# Fitting a minibinder to a bacterial four-helix bundle

The starting design is a 63-residue minibinder that lays its first helix against the target, a bacterial four-helix bundle protein. All structures and binding effects here are computed rather than measured, and they may be mistaken.

Target sequence: MGNGEWAVGGDRPHERLDAWQQGTLLVKAIYGLSAGFPAEERFGLTQQMRRAAVSIPSNLAEGSARNGAREYAHFISVARGSLAELTTQIQIARMLGHLDDTTEILTLTDHVGRLLTGLHRKWSAQ

Starting binder: DEEEDEEDIELAEILVIVLKISGLDVDSPEEIRKFLRTIFPDLGDEDIDRLVDLVEAAVERMR

The predicted pose of the binder on its target:
Amino acid sequence: MGNGEWAVGGDRPHERLDAWQQGTLLVKAIYGLSAGFPAEERFGLTQQMRRAAVSIPSNLAEGSARNGAREYAHFISVARGSLAELTTQIQIARMLGHLDDTTEILTLTDHVGRLLTGLHRKWSAQ
Amino acid sequence: DEEEDEEDIELAEILVIVLKISGLDVDSPEEIRKFLRTIFPDLGDEDIDRLVDLVEAAVERMR
Repeated sequence: MGNGEWAVGGDRPHERLDAWQQGTLLVKAIYGLSAGFPAEERFGLTQQMRRAAVSIPSNLAEGSARNGAREYAHFISVARGSLAELTTQIQIARMLGHLDDTTEILTLTDHVGRLLTGLHRKWSAQ
Repeated sequence: DEEEDEEDIELAEILVIVLKISGLDVDSPEEIRKFLRTIFPDLGDEDIDRLVDLVEAAVERMR
């Protein structure tokens, strides 16, 4: 009932990278992307985007430590909210001229979004 | 014969994106391997080798 799908990857490559690990890949990408932002954004957009990104795997870890599908679904929902916040912040960074091409990072956020939506649907149906 | 899973292909493409955004050389097998070991420190050599192969194939597809 949840064994192996959410705590530990399986034997296949995609099964070894659970939602938490894919969330950490997004965090790494956001830290790399925002490292180039102007120093004036250090405590502004840079900090906000990094916080939103870190919130995603953090909430998945917290939800998986809880007992019960409803509790896990709630933390997945919070992670989805943080992803929406991050996606908006990426668009703001582009509008401010801190990013030129957002195609790849938005591909990554879209992938994580589909993953979280599927995970939320699965655990909400319990 | 392994069946290529669309999910494995998408994962490899995500890893290429992260490599590129992180400023790493996507054409260096050694940099790919180091990146993968950094992210997945508990994966064994066989699993890392499989991921390197998938990432290299994705690099070629995404050129």

Along binder helix 1, I14, L15, I17, V18 and I21 cover a largely nonpolar surface that includes target L25, A29, L33, I105 and L108. Salt bridges flank it, joining binder K20 to target E104 and binder E10 to target R114. From helix 2, F35 and I39 rest against target K28 and L25. Each candidate is built on the baseline, the best design so far, and compared with it.

## Around the rim

The first candidate is T38E, at a helix 2 position with no lasting target contact. It ranks lower, and the complex can no longer be modelled with confidence. The threonine's contacts offer no explanation.

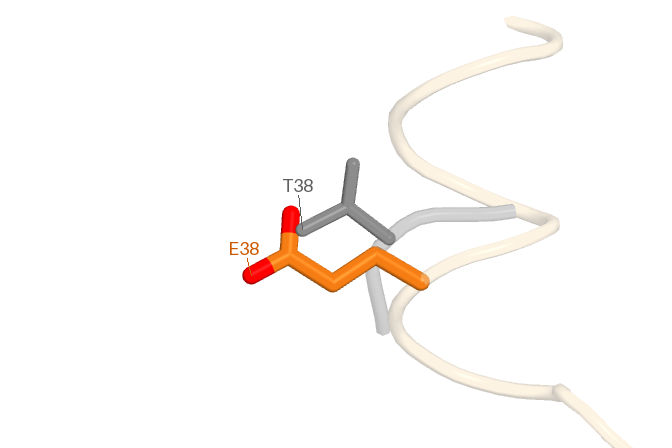
T38E, with the old side chain gray and the new one orange; target residues, blue in close-ups, are too distant to appear here. Only one of the repeated predictions is pictured each time, with dashes for its possible hydrogen bonds; the text goes by what most predictions agree on, which may be fewer bonds.

K20L replaces the helix 1 lysine that pairs with target E104. It scores far below the baseline and yields no reliable binding geometry. Leucine cannot form a salt bridge, which suggests that this charge pair helps position the helix.

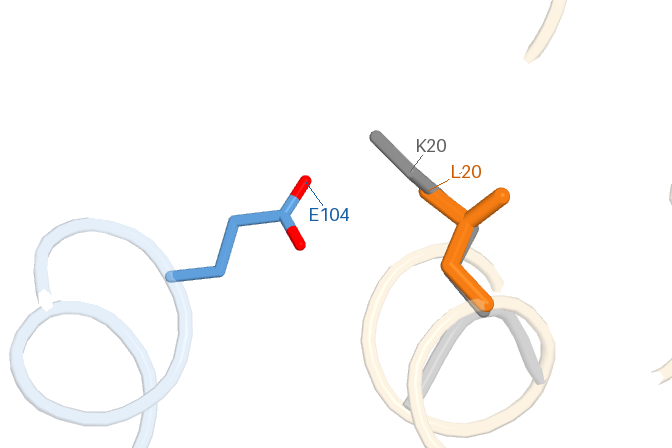
K20L laid onto the earlier pose, beside target E104.

E10D shortens an acidic side chain just before helix 1, where glutamate hydrogen-bonds to target H111 and pairs with R114. The replacement is computed to be favorable and enters the baseline. D10 keeps no regular contact, but the binder shifts, bringing I9 against target H111, I17 against target L108 and I21 against target E104. This packing may be worth more than the exposed polar contacts it displaces.

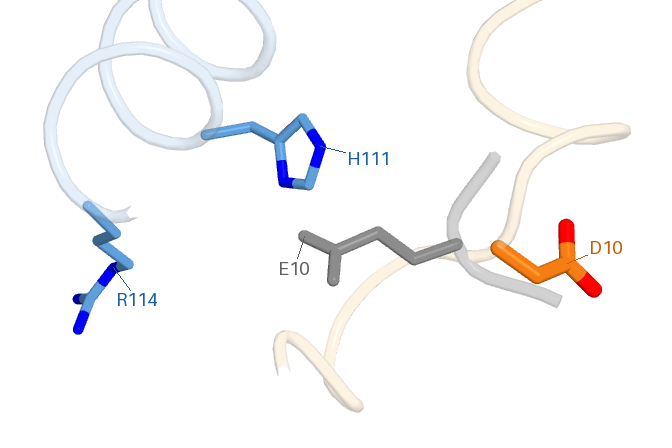
E10D with target H111 and R114.

## Helix 2 and the central patch

D10E+T38E+I39V changes two binder residues without stable contacts and trims I39, which lies against target L25. The candidate ranks far lower. E10 recovers its former partners, and V39 keeps target L25 while its backbone hydrogen-bonds to target Q21. However, binder I9, L15 and I17 each lose packing as the pose moves. Undoing E10D probably contributes, though the effects cannot be separated.

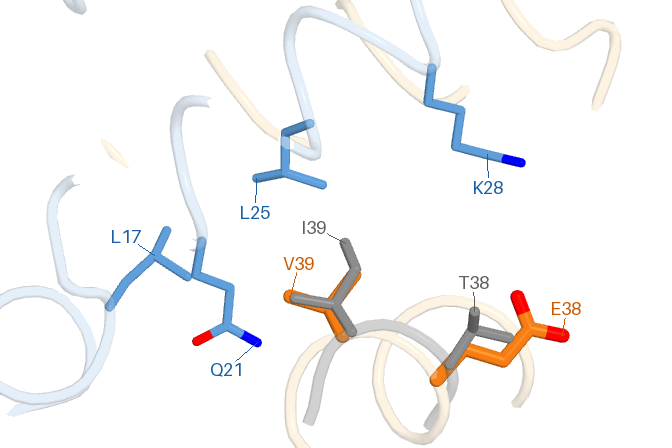
I39V and T38E with target L17, Q21, L25 and K28.

In the loop after helix 2, F40M replaces a ring that touches target W6 and L17. It is predicted to be deleterious. The binder shifts and methionine retains only target L17, so a flexible chain may cover this surface less well than a flat ring.

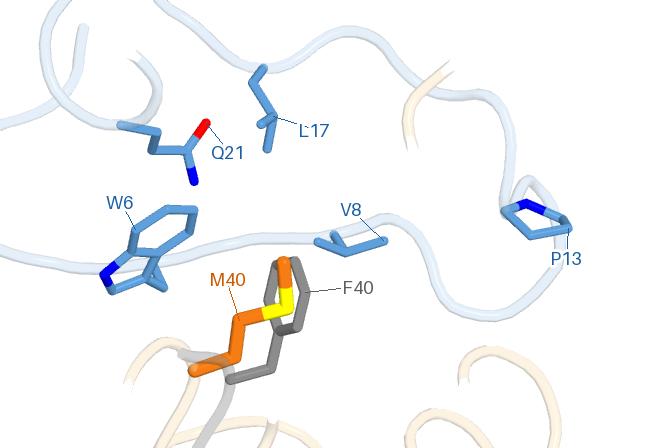
F40M with target W6, V8, P13, L17 and Q21.

I14E+V18I+I21A alters the contact face of helix 1. Here I14 meets target H111, V18 meets target L25 and K28, and I21 sits among target A29, L33, E104 and I105. The combination is computed to be strongly unfavorable, leaving no dependable pose. A charge near nonpolar surface, crowding at 18 or a cavity at 21 could each be responsible.

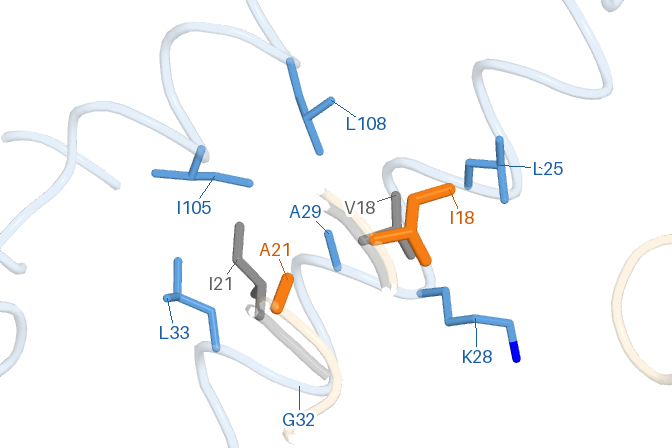
I21A and V18I laid onto the earlier pose, with target L25, K28, A29, G32, L33, I105 and L108.

T38E now comes alone on the D10 baseline, where the threonine still has no regular partner. It scores below that baseline. The glutamate only grazes target K28, while binder I39 gains contact with that lysine and F40 loses target L17. With no salt bridge formed, the added charge may simply disturb neighboring packing.

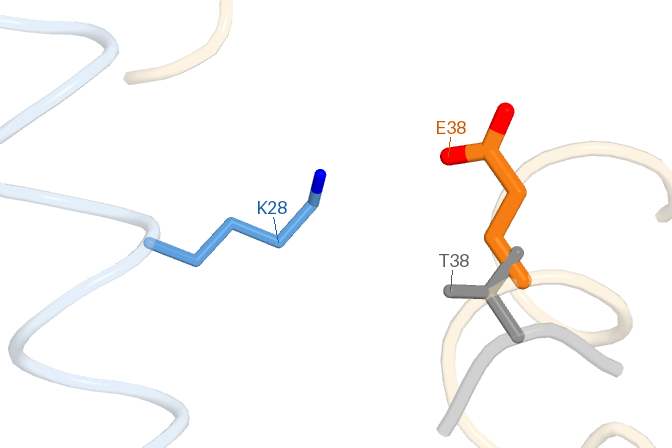
T38E beside target K28.

## The start of helix 1

L11Y puts an aromatic ring where leucine leans on target L17. This candidate ranks lower. Tyrosine spreads across target E15, R16 and L17, and binder E6 gains a salt bridge to target R16. The extra contacts do not explain the result, although the accompanying shift may compromise the overall fit.

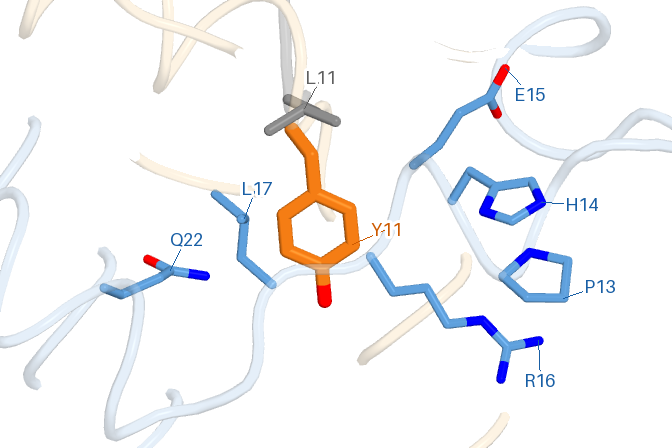
L11Y with target P13, H14, E15, R16, L17 and Q22.

I14V takes one carbon from a side chain resting on target H111. It is predicted to be beneficial and is carried forward. Valine touches both target L108 and H111, while binder D8 reaches target H111 and R114, and I9 adds target T107. The smaller nonpolar residue probably lets the helix and preceding loop settle more snugly.

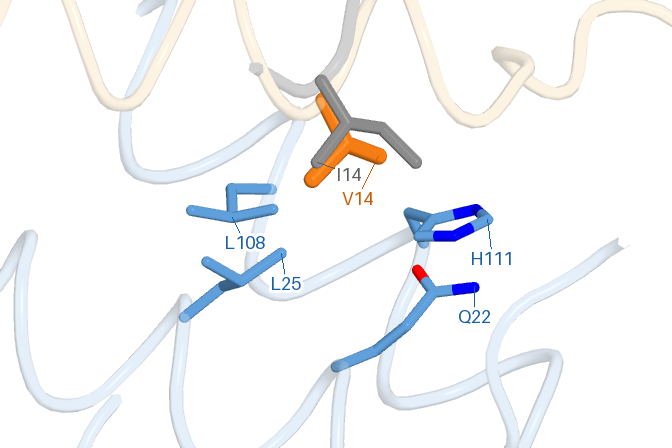
I14V with target Q22, L25, L108 and H111.

## The loops and outer surface

Near the binder's N-terminus, E4P replaces a glutamate with no persistent target contact. The result scores far below the baseline. Proline finds no partner either, but the pose changes: D8 loses its hydrogen bond to target H111 and its packing against R114, and V14 leaves target H111. Proline's restricted backbone may steer the loop away from that arrangement.

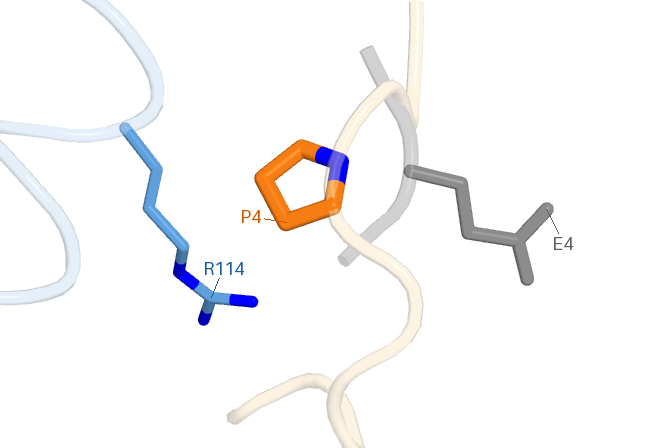
E4P with target R114.

I9R puts a charge in place of the loop isoleucine covering target T107 and H111. It is predicted to be strongly deleterious. Arginine makes no lasting contact, and in the shifted complex binder D8 loses contacts with target H111 and R114, while E4 pairs with target R12. Isoleucine seems to act as a nonpolar anchor for the loop.

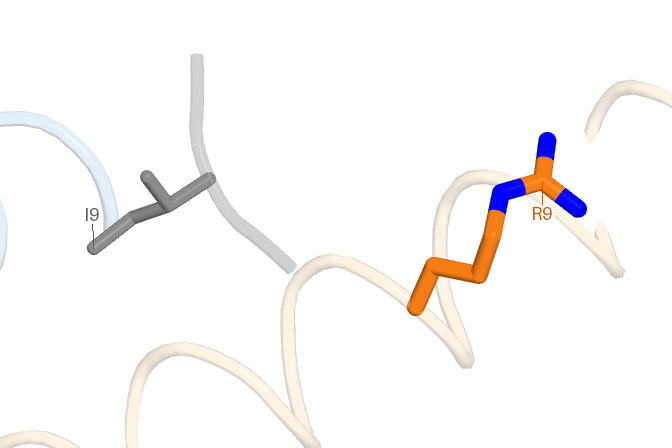
I9R with the old binder laid onto the new pose and no target residue near enough to draw.

F40Y adds a hydroxyl to the binder ring that lies against target L17. The change is predicted to be neutral and is not kept. After a shift, tyrosine just brushes target Q21. Taken with F40M, this hints that aromatic shape matters more than any particular contact.

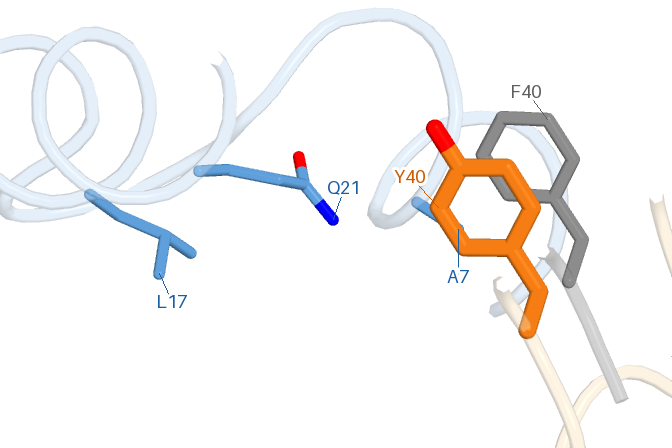
F40Y with target A7, L17 and Q21.

On helix 3, R50D reverses a positive charge that sits near target R12. It ranks about level with the baseline, which stays. The pose moves and aspartate gains no stable partner, so the repulsion it removes was probably minor.

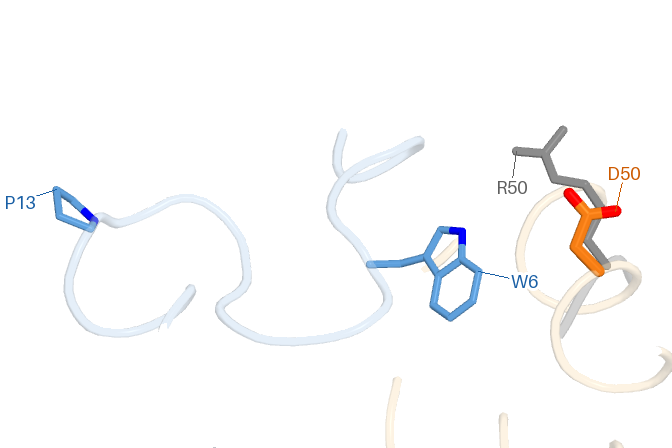
R50D with target W6 and P13.

E6R reverses a charge in the N-terminal loop, where glutamate only skims target R114. It scores about the same, leaving the baseline unchanged. The two arginines now lie close together, and the shifted binder rests K20 against target E104. Water and loop flexibility may soften the repulsion.

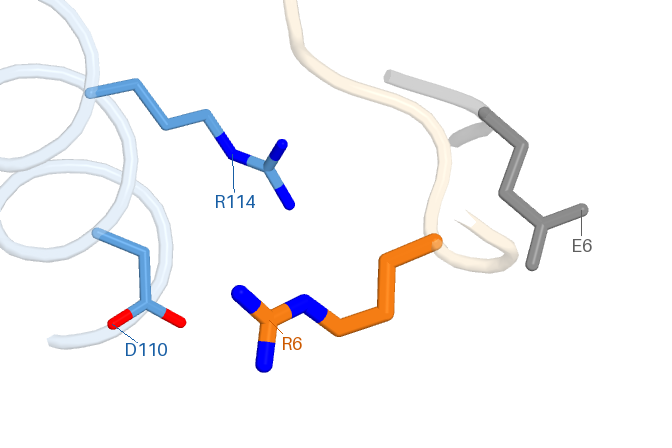
E6R with target D110 and R114, the old binder laid onto the new pose.

## The middle and C-terminal end of helix 1

I21M exchanges a branched side chain for a longer, unbranched one at the patch formed by target A29, L33 and I105. It ranks far lower, with no trustworthy placement of the binder. Both residues are nonpolar, so the patch appears to select for shape as well.

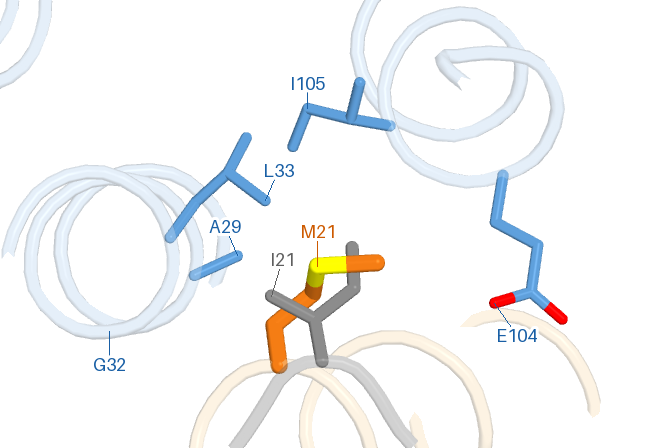
I21M with target A29, G32, L33, E104 and I105.

I17S places a small polar residue where isoleucine spans target E104, T107 and L108. This is computed to be highly unfavorable, and the binding geometry becomes uncertain. Serine likely leaves too much of that surface uncovered.

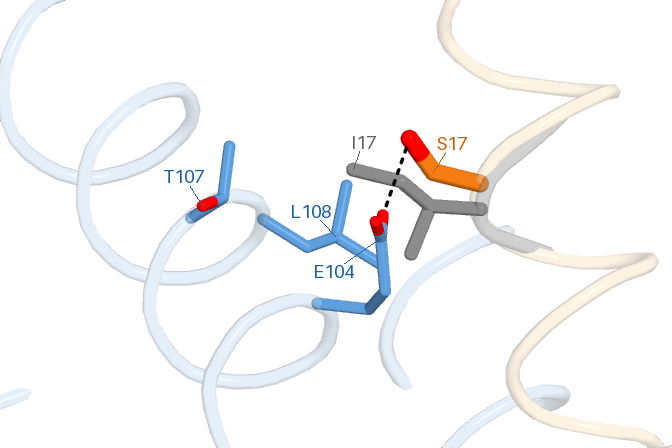
I17S with target E104, T107 and L108.

K20R+S22L+I39V changes the lysine paired with target E104, a serine in glancing contact with target K28, and the helix 2 isoleucine on target L25. The candidate scores above the baseline and takes its place. R20 keeps the salt bridge and adds packing, L22 lies against target K28, and V39 retains target L25 while its backbone hydrogen-bonds to target Q21. As the pose adjusts, binder F40 also meets target Q21, and V18 releases target K28. Broader coverage of the rim may explain the gain, but no single replacement can take the credit.

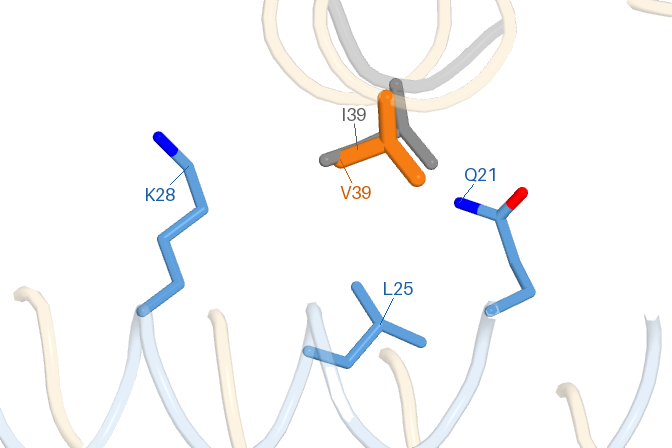
I39V with target Q21, L25 and K28.

V18Y introduces a large ring midway along helix 1, where valine touches target L25. It scores far below the baseline. Tyrosine reaches target L25, A29 and L108 and hydrogen-bonds to the backbone of target Q22, but binder D8 loses target H111 and I9 loses target T107. The bulk probably levers the binder into a position that costs it these loop contacts.

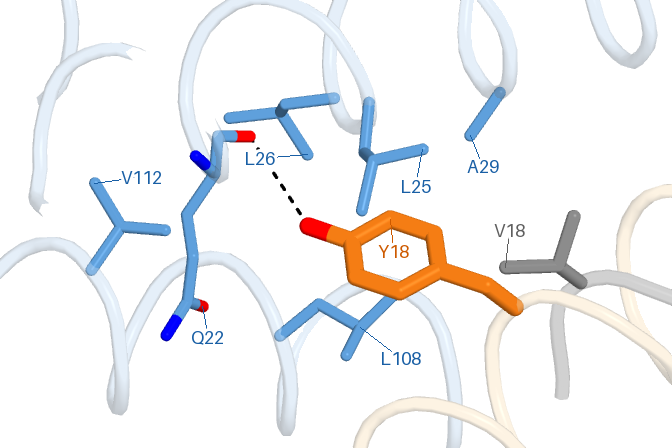
V18Y with target Q22, L25, L26, A29, L108 and V112.

## The whole interface

The best design carries E10D+I14V+K20R+S22L+I39V. It ranks far higher than the start, and its interface is modelled with confidence.

Final binder: DEEEDEEDIDLAEVLVIVLRILGLDVDSPEEIRKFLRTVFPDLGDEDIDRLVDLVEAAVERMR

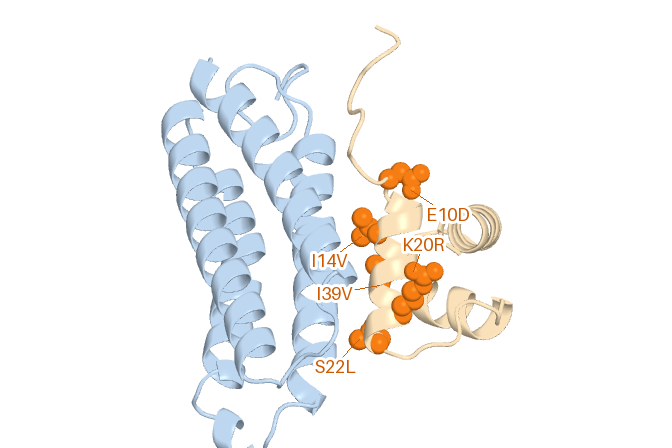
The final complex, with the target pale blue, the binder pale orange and side chains that differ from the start as orange spheres.

For this target, the predictions favor compact, branched nonpolar side chains along binder helix 1: V14 on target L108 and H111, I17 across target E104, T107 and L108, L15 and V18 on target L25, and I21 among target A29, L33 and I105. In the preceding loop, they favor isoleucine at 9 and aspartate over glutamate at 10, with D8 engaging target H111 and R114.

At the rim, they favor a positive residue at binder position 20 facing target E104, and an aromatic ring at 40. Binder L22 and V39 are supported only as a set with R20, while charge reversals at 6 and 50 make little difference.

The predictions argue against tyrosine at binder positions 11 and 18, serine at 17, leucine at 20, methionine at 21 and arginine at 9. They also disfavor proline at 4 and glutamate at 38, even though the residues these replace have no stable target contact.